# Fitting a Minibinder to a Mixed Surface on PhoP

A site that places exposed leucines beside charged side chains poses two chemical problems at once. A binder has to cover the nonpolar surface, and it has to accommodate charges that are costly to take out of water. The target here, the virulence transcriptional regulatory protein PhoP from a Flavobacteriales bacterium, presents such a site along a helix and a neighboring loop.

Target sequence: MPHVVLLEDDALVRTLLTRRMLENRWQVTALADARSLDILLRQGLPDLIVVDIGLPHLDGLTVVEDLRARGITVPVLVLTAYDQPHLIAAVRGAGADDLVQKPCDHEVLIERMQRLMAA

Starting minibinder, 69 residues: MSRRERIKEEAKRYFREVVREEEGEEEAEERGRELADDIDQAVDEALDWLPGLSPEEVIEDVVDYILDR

Co-folded model of the target and the binder:
Amino acid sequence: MPHVVLLEDDALVRTLLTRRMLENRWQVTALADARSLDILLRQGLPDLIVVDIGLPHLDGLTVVEDLRARGITVPVLVLTAYDQPHLIAAVRGAGADDLVQKPCDHEVLIERMQRLMAA
Amino acid sequence: MSRRERIKEEAKRYFREVVREEEGEEEAEERGRELADDIDQAVDEALDWLPGLSPEEVIEDVVDYILDR
Repeated sequence: MPHVVLLEDDALVRTLLTRRMLENRWQVTALADARSLDILLRQGLPDLIVVDIGLPHLDGLTVVEDLRARGITVPVLVLTAYDQPHLIAAVRGAGADDLVQKPCDHEVLIERMQRLMAA
Repeated sequence: MSRRERIKEEAKRYFREVVREEEGEEEAEERGRELADDIDQAVDEALDWLPGLSPEEVIEDVVDYILDR
């Protein structure tokens, strides 16, 4: 059973996304902040990390950069409202494996997550 | 009435139904009135972020979210 970690600080969005992921028979650990992620990763690596970075949050970039600096190669998918090319490029440059812009169709998001976990 | 407005009205109706079954008619009316704007805002956010959600998905998730906070 695939294990997905979702980092999302908005409680409603975290609820919406968690339910869609659970409907796909994945194990989901939903976290409100990045400090909890560090603790979780010491217990074992998930199959995928989804990081929702909202405006004006740039914490998602720091999370991805820290993971890669620590040698963690778990696939990372970033959710963002940003559509500016330089910000999108920065997310990928930090080491994200895919990026999905909001708003999005949840079925598209699920498909992207499946691809990353199957790779 | 737009699809979004229908979803908002149904979510508020469903919220009152759930509260009525658990806490009675007086509490359903009071909490329904108190939280109506919060329900409207949550429906807007859900559909703004995930526009492909079915009406049933939005209603159930929003009502559960409001009940749990």

All structures and effects described here come from computer prediction of the interface, not from measurement.

The binder meets PhoP with its second helix, its third helix and the loop between them. Each step makes one or two changes to the binder and is compared with the baseline, the best design up to that point.

## The two helices and their connecting loop

Step 1 changes Trp49 to Tyr and Asp61 to Glu. Trp49, in the second helix, rests against the target's Val13, Leu17 and Lys102 and shares a backbone hydrogen bond with its Cys104. Asp61, in the third helix, touches target Leu16 and forms salt bridges with target Arg19 and Arg20. The pair comes out far behind in the prediction and is dropped. No reliable binding arrangement emerges, so neither change can be singled out.

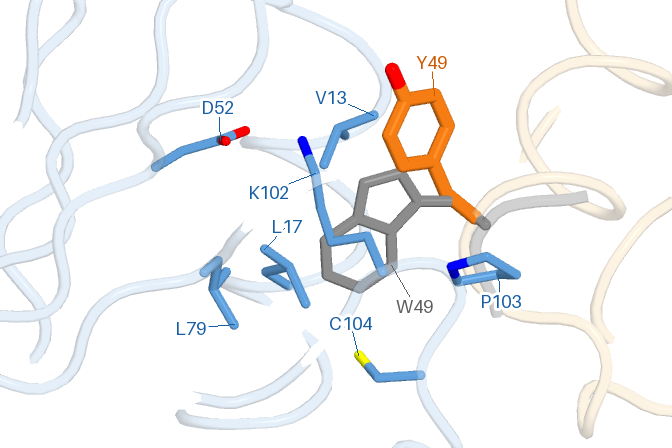
Trp49 to Tyr, with the old side chain gray, the new one orange and target residues, including Val13, Leu17 and Lys102, blue. These views use one predicted model apiece and draw its polar contacts as dashes; only those that persist from model to model count as bonds in the text.

Step 2 combines Glu60 to Gln with Asp61 to Glu. Glu60 only grazes target Arg19, while Asp61 pairs with both arginines. The changes are predicted to destabilize the complex greatly, leaving the binder's placement uncertain. Glu61 is common to both steps so far, which suggests, without proving, that the length of this acid matters as well as its charge.

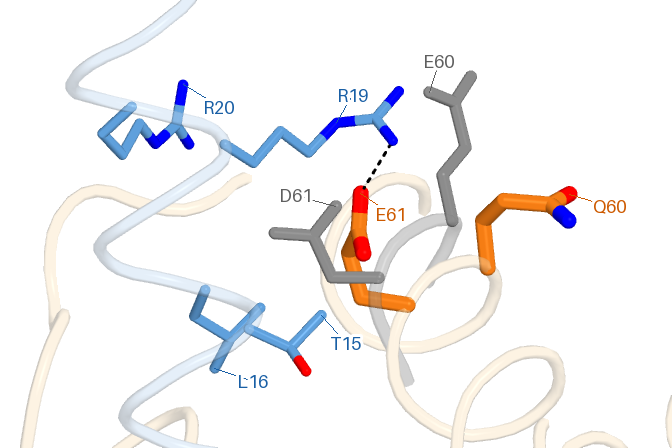
Glu60 to Gln and Asp61 to Glu, beside target Leu16, Arg19 and Arg20.

Step 3 changes Glu45 to Gln and Leu50 to Met. Glu45, in the second helix, lies on target Leu12 near the like charge of target Asp10. Leu50, in the loop, contacts the target's Leu16, Leu17, Cys104 and His106. The prediction is essentially unchanged, and the baseline stays. Gln45 still touches Leu12, while Met50 keeps only Leu17 and His106. Relief of repulsion may offset lost packing, or both effects may be small.

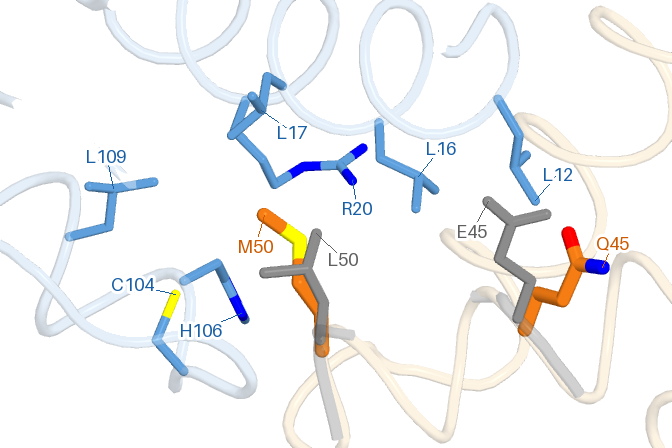
Glu45 to Gln and Leu50 to Met, with target Leu12, Leu16, Leu17 and His106.

Step 4 alters the loop with Gly52 to Tyr and Leu53 to Phe. Gly52 brushes target His106, and Leu53 sits against target Arg20 and His106. This design falls far behind in the prediction and has no dependable docked structure. The loop may need glycine's backbone freedom, or it may lack room for the rings.

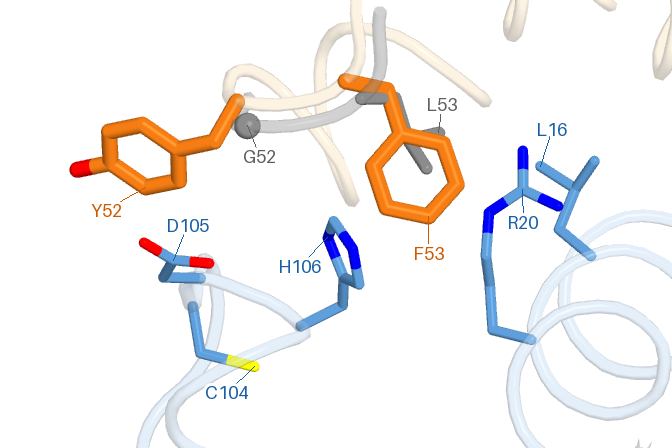
Gly52 to Tyr and Leu53 to Phe, near target Arg20 and His106.

Step 5 changes Leu50 to Phe and Leu53 to Ile. Both leucines reach from the target's helix across to its His106. The pair is predicted to destabilize the complex. Phe50 retains the old partners and binder Tyr65 gains contact with target Thr15, but Ile53 loses His106 and scarcely reaches Arg20. Position 53 is the likelier cause, although the two changes are not separated.

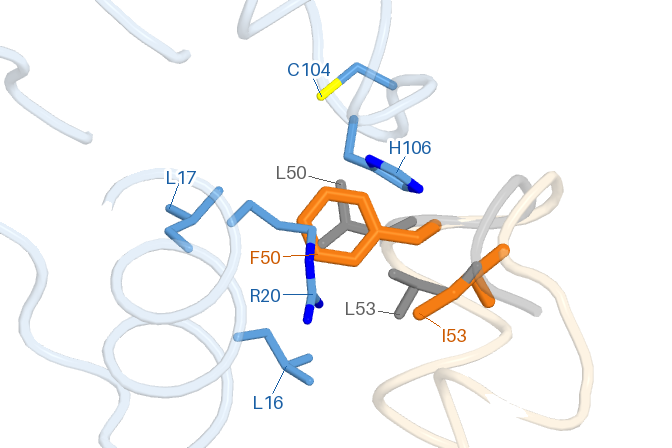
Leu50 to Phe and Leu53 to Ile, among target Leu16, Leu17, Arg20 and His106.

Step 6 changes Ala42 to Tyr and Ala46 to Val in the second helix. Ala42 is at the edge of contact with target Leu12, and Ala46 lies against target Leu16. The prediction puts this variant far behind, with no trustworthy placement. Alanine lets helices approach closely, so added bulk at either position may hold them apart.

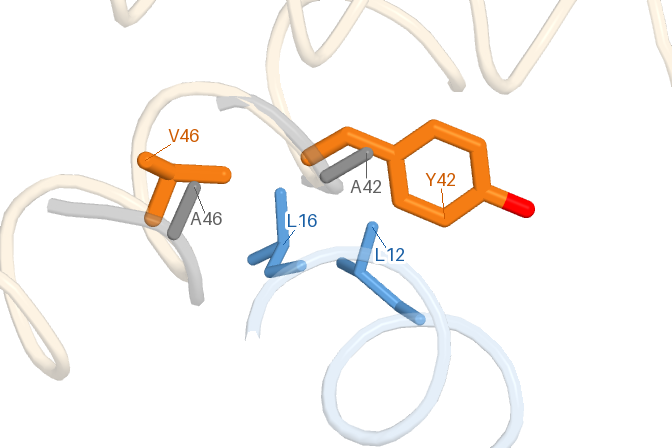
Ala42 to Tyr and Ala46 to Val, opposite target Leu12 and Leu16.

## Around the target's arginine pair

Step 7, still working from the starting design, changes Asp61 to Trp, replacing the acid that bridges target Arg19 and Arg20. The change is predicted to destabilize the complex. The binder docks differently, and Trp61 makes no lasting contact with the target. A large neutral ring probably cannot fit this spot or substitute for its salt bridges.

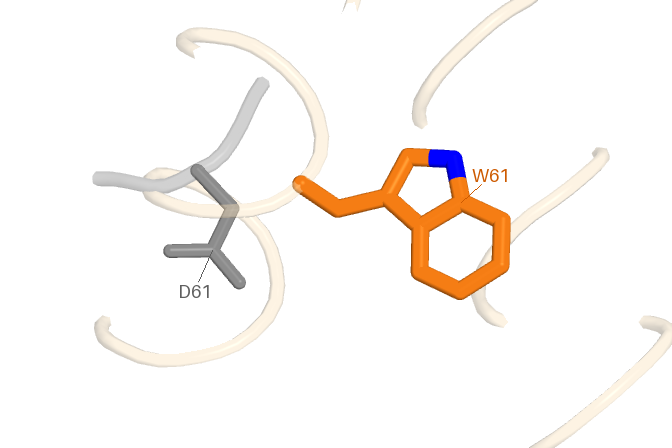
Asp61 to Trp, with the old binder laid onto the new pose and no target residue close enough to draw.

Step 8 changes Leu53 to Thr and Asp61 to Thr. Both old residues contact target Arg20, one by packing and the other by charge. The result comes out far behind in the prediction, and the binder finds no convincing position. Threonine offers neither leucine's nonpolar reach nor aspartate's charge, so either loss could contribute.

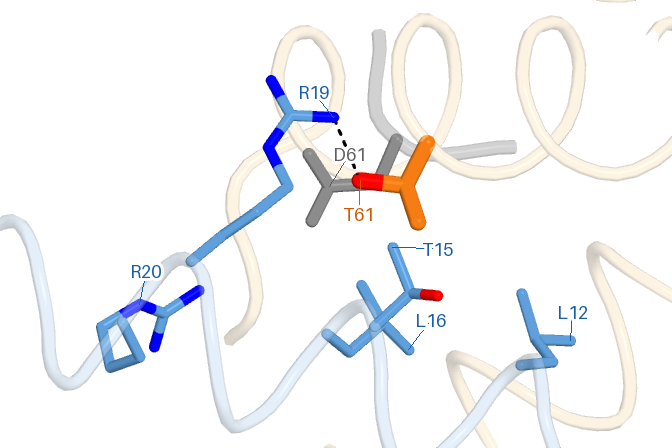
Asp61 to Thr, with target Leu16, Arg19 and Arg20.

Step 9 pairs Leu53 to Thr with Asp61 to Trp, replacing the same two partners of target Arg20. A large destabilization is predicted. The binder shifts to another arrangement in which neither new residue holds a steady contact. Because the setback exceeds that of Trp61 alone, Thr53 appears to carry a cost of its own.

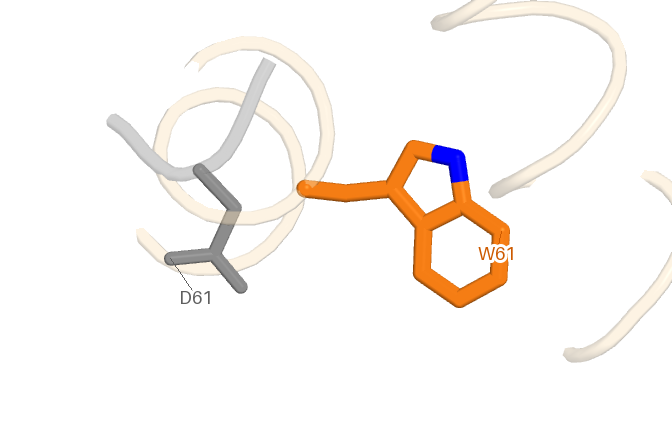
Asp61 to Trp, with the old binder superimposed on the new pose and no target residue within drawing range.

Step 10 changes Asp61 to Ile, exchanging the arginines' acidic partner for a hydrocarbon. It finishes far behind in the prediction. Ile61 still lies against target Leu16 and Arg19, but its salt bridges are gone, and binder Leu53 loses target Arg20. Binder Glu60 picks up a salt bridge to Arg19 without rescuing the design. Packing alone seems insufficient at position 61.

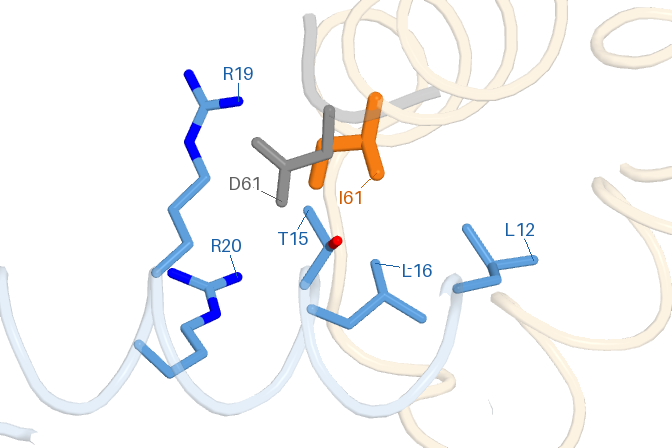
Asp61 to Ile, beside target Thr15, Leu16, Arg19 and Arg20.

## Between the target's helix and loop

Step 11 changes Leu53 to Gln, at the loop position touching target Arg20 and His106. This is predicted to destabilize the complex severely. Gln53 makes only glancing contact with target Leu16 and Arg20 and leaves His106. Its polar amide probably prefers water to the surface that leucine covers.

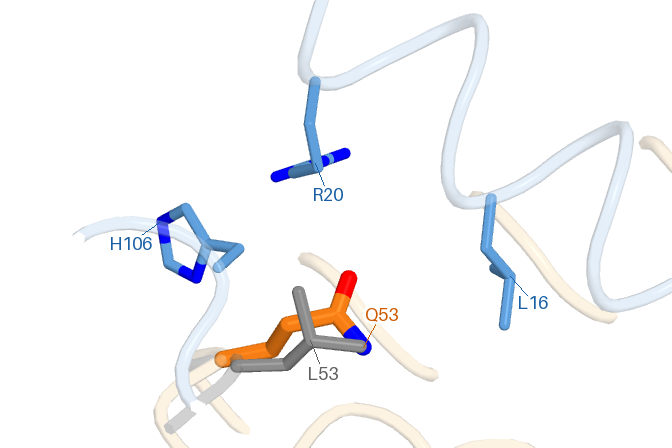
Leu53 to Gln, with target Leu16, Arg20 and His106.

Step 12 changes Leu50 to Val, shortening the side chain that spans target Leu16, Leu17, Cys104 and His106. The variant trails far behind in the prediction and cannot be placed with confidence. Methionine and phenylalanine both retain contacts here, so valine's short reach, or its branching next to the backbone, is the likely problem.

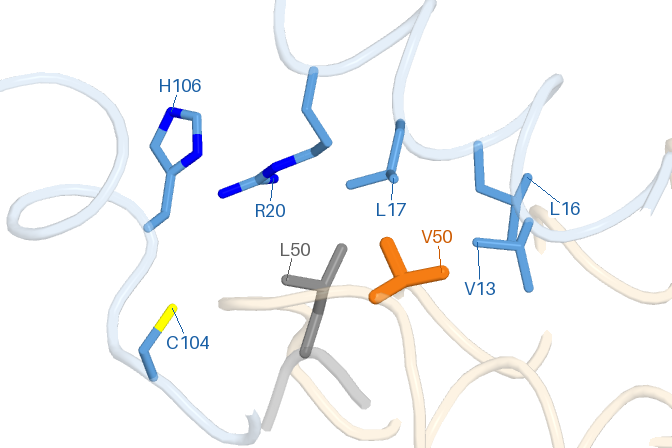
Leu50 to Val, among target Leu16, Leu17, Cys104 and His106.

Step 13 changes Asp48 to Arg and Leu53 to Val. Asp48, in the second helix, skims target Pro103, while Leu53 meets target Arg20 and His106. Together the changes are predicted to destabilize the complex greatly. Arg48 remains marginal, Val53 keeps only His106, and binder Leu50 loses target Leu17. These contacts point toward loosened loop packing, though an effect of the charge reversal cannot be excluded.

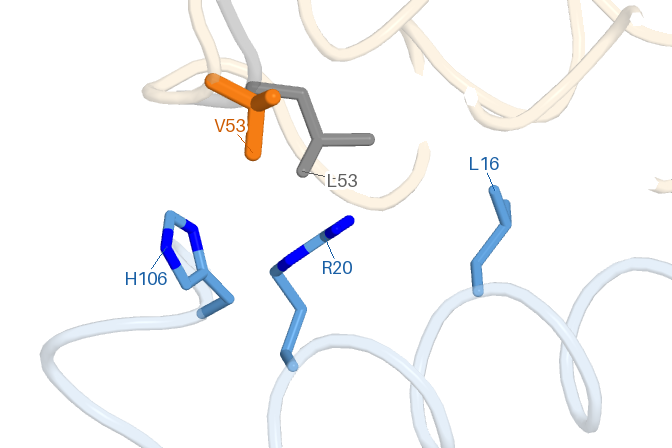
Leu53 to Val, near target Leu16, Arg20 and His106.

Step 14 changes Trp49 to Leu and Glu57 to Gln. Trp49 covers target Val13, Leu17 and Lys102, and Glu57, in the third helix, sits close to another acid, target Glu23. The pair comes out ahead in the prediction and becomes the baseline. Leu49 keeps Val13, Lys102 and the backbone hydrogen bond to target Cys104 but gives up Leu17, and binder Leu50 loses target Leu16. Gln57 rests on target Arg20 and hydrogen bonds to Glu23. Turning a repulsion into a hydrogen bond is a plausible source of the gain, but neither change is tested alone.

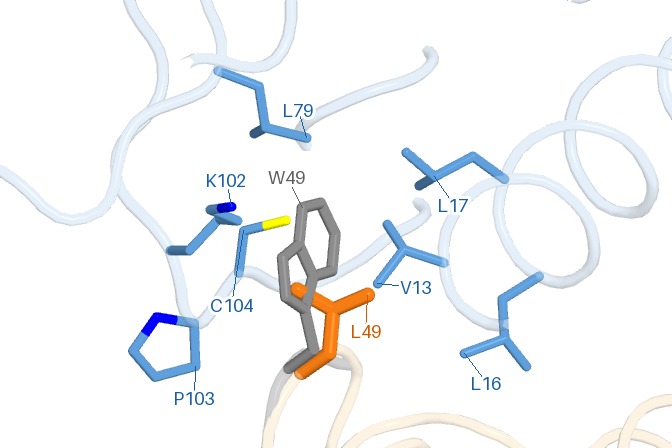
Trp49 to Leu, with target Val13, Leu17, Lys102 and Cys104.

## The arginines and the rim of the site

Step 15 changes Asp64 to Ile in the third helix, where the aspartate forms a salt bridge with target Arg19. The change is predicted to stabilize the complex and joins Leu49 and Gln57 in the baseline. Ile64 lies against Arg19, binder Glu60 gains a salt bridge to that arginine, and binder Tyr65 adds contact with target Thr15. Arginine has a hydrocarbon stem as well as a charged tip, so isoleucine may supply nonpolar cover while nearby acids satisfy the charge.

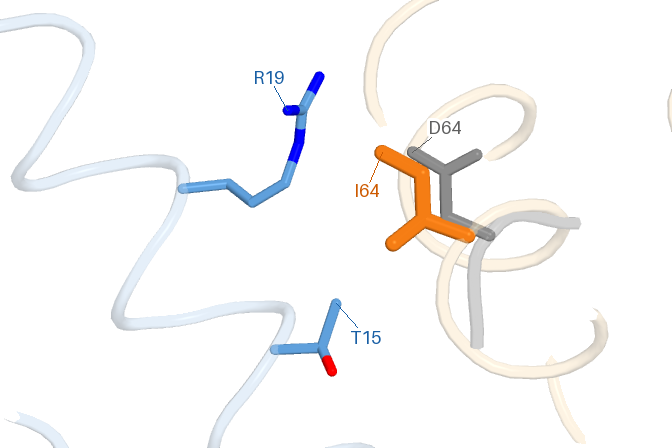
Asp64 to Ile, beside target Thr15 and Arg19.

Step 16 changes Leu53 to Tyr, again at the contact with target Arg20 and His106. The prediction places it far behind the new baseline. Tyr53 touches target Leu16 and Arg20, hydrogen bonding to Arg20 and to the Leu16 backbone, but binder Gln57 loses its bond to target Glu23. The larger ring may disturb its surroundings by more than its new bonds repay.

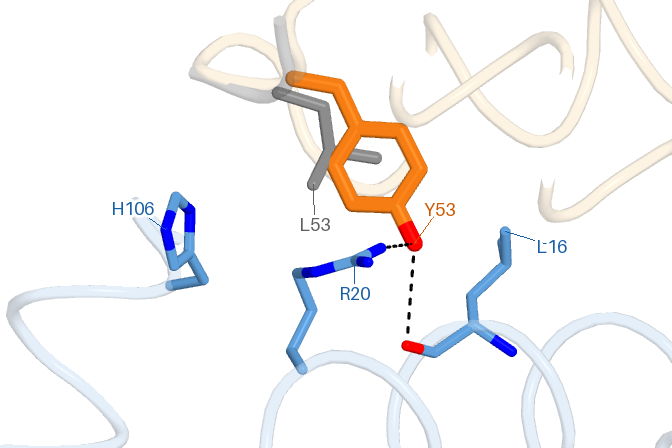
Leu53 to Tyr, with target Leu16, Arg20 and His106.

Step 17 changes Glu60 to Asp, shortening an acid that now pairs with target Arg19. The design comes out about level in the prediction and is not adopted. Asp60 hardly reaches the arginine, which suggests that this salt bridge adds little while binder Asp61 is in place.

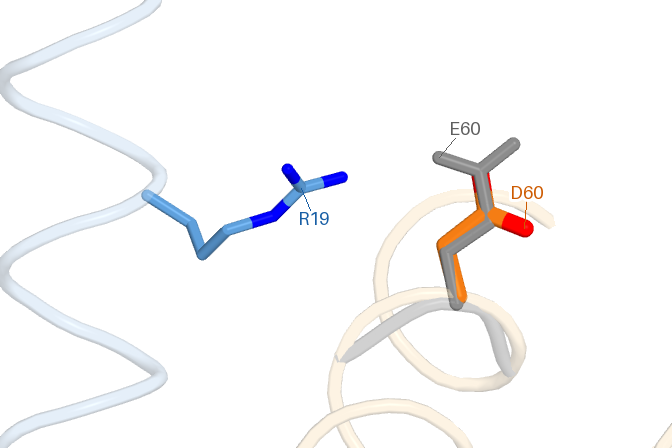
Glu60 to Asp, next to target Arg19.

Step 18 changes Glu45 to Gln on its own, where the binder meets target Leu12. The predicted stability is much the same, so Glu45 stays. Gln45 preserves the contact, which probably depends on the carbon chain that the two residues share and little on charge.

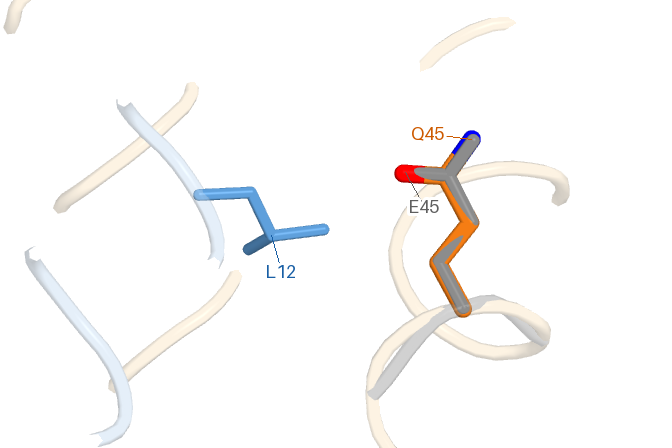
Glu45 to Gln, next to target Leu12.

Step 19 changes Asp61 to Lys, reversing the charge that faces target Arg19 and Arg20. This is predicted to destabilize the complex sharply and is discarded. The binder adopts a different position, with no persistent target contact for Lys61. Lost salt bridges and repulsion from the arginines are the likely causes.

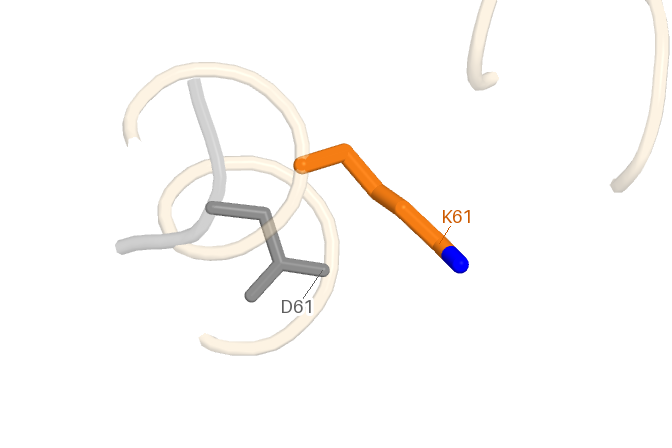
Asp61 to Lys, with the old binder overlaid on the new pose and no target residue near enough to show.

## The whole interface

The best design is the baseline from step 15, which carries Trp49 to Leu, Glu57 to Gln and Asp64 to Ile. It comes out far ahead of the starting design in the prediction, and its interface is modelled with confidence.

Final sequence: MSRRERIKEEAKRYFREVVREEEGEEEAEERGRELADDIDQAVDEALDLLPGLSPEQVIEDVVIYILDR

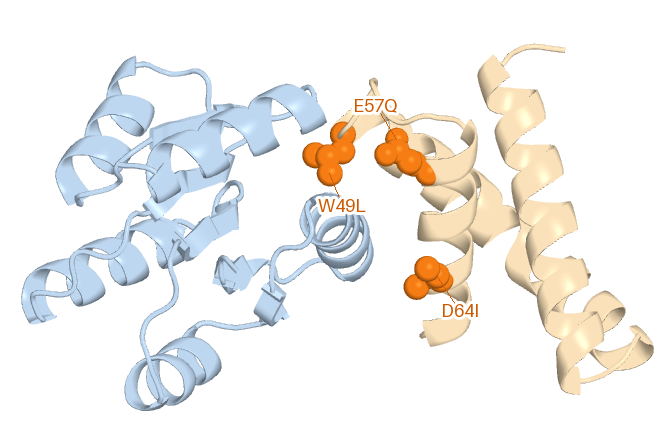
The final complex, with the target pale blue, the binder pale orange and the changed side chains Leu49, Gln57 and Ile64 as orange spheres.

The predictions favor a binder with a short acid, Asp61, facing the target's Arg19 and Arg20, and two loop leucines, Leu50 and Leu53, linking the target's helix to its His106. Every design that replaces Asp61 or Leu53 falls behind. Position 50 appears to need nonpolar reach, since methionine is tolerated in a paired change and valine is not.

Around this center, the favored design has a small Ala46 against target Leu16, Leu49 against target Val13 and Lys102, and Tyr65 over target Ala11, Leu12 and Thr15. It offers a neutral amide, Gln57, to target Glu23, a change supported only together with Leu49, and a nonpolar Ile64 to target Arg19. Binder positions 45 and 60 accept the conservative changes tried. The predictions argue against a neutral or positive residue at 61, against polar, aromatic or beta-branched residues at 53, and against enlarging 42 and 46 together.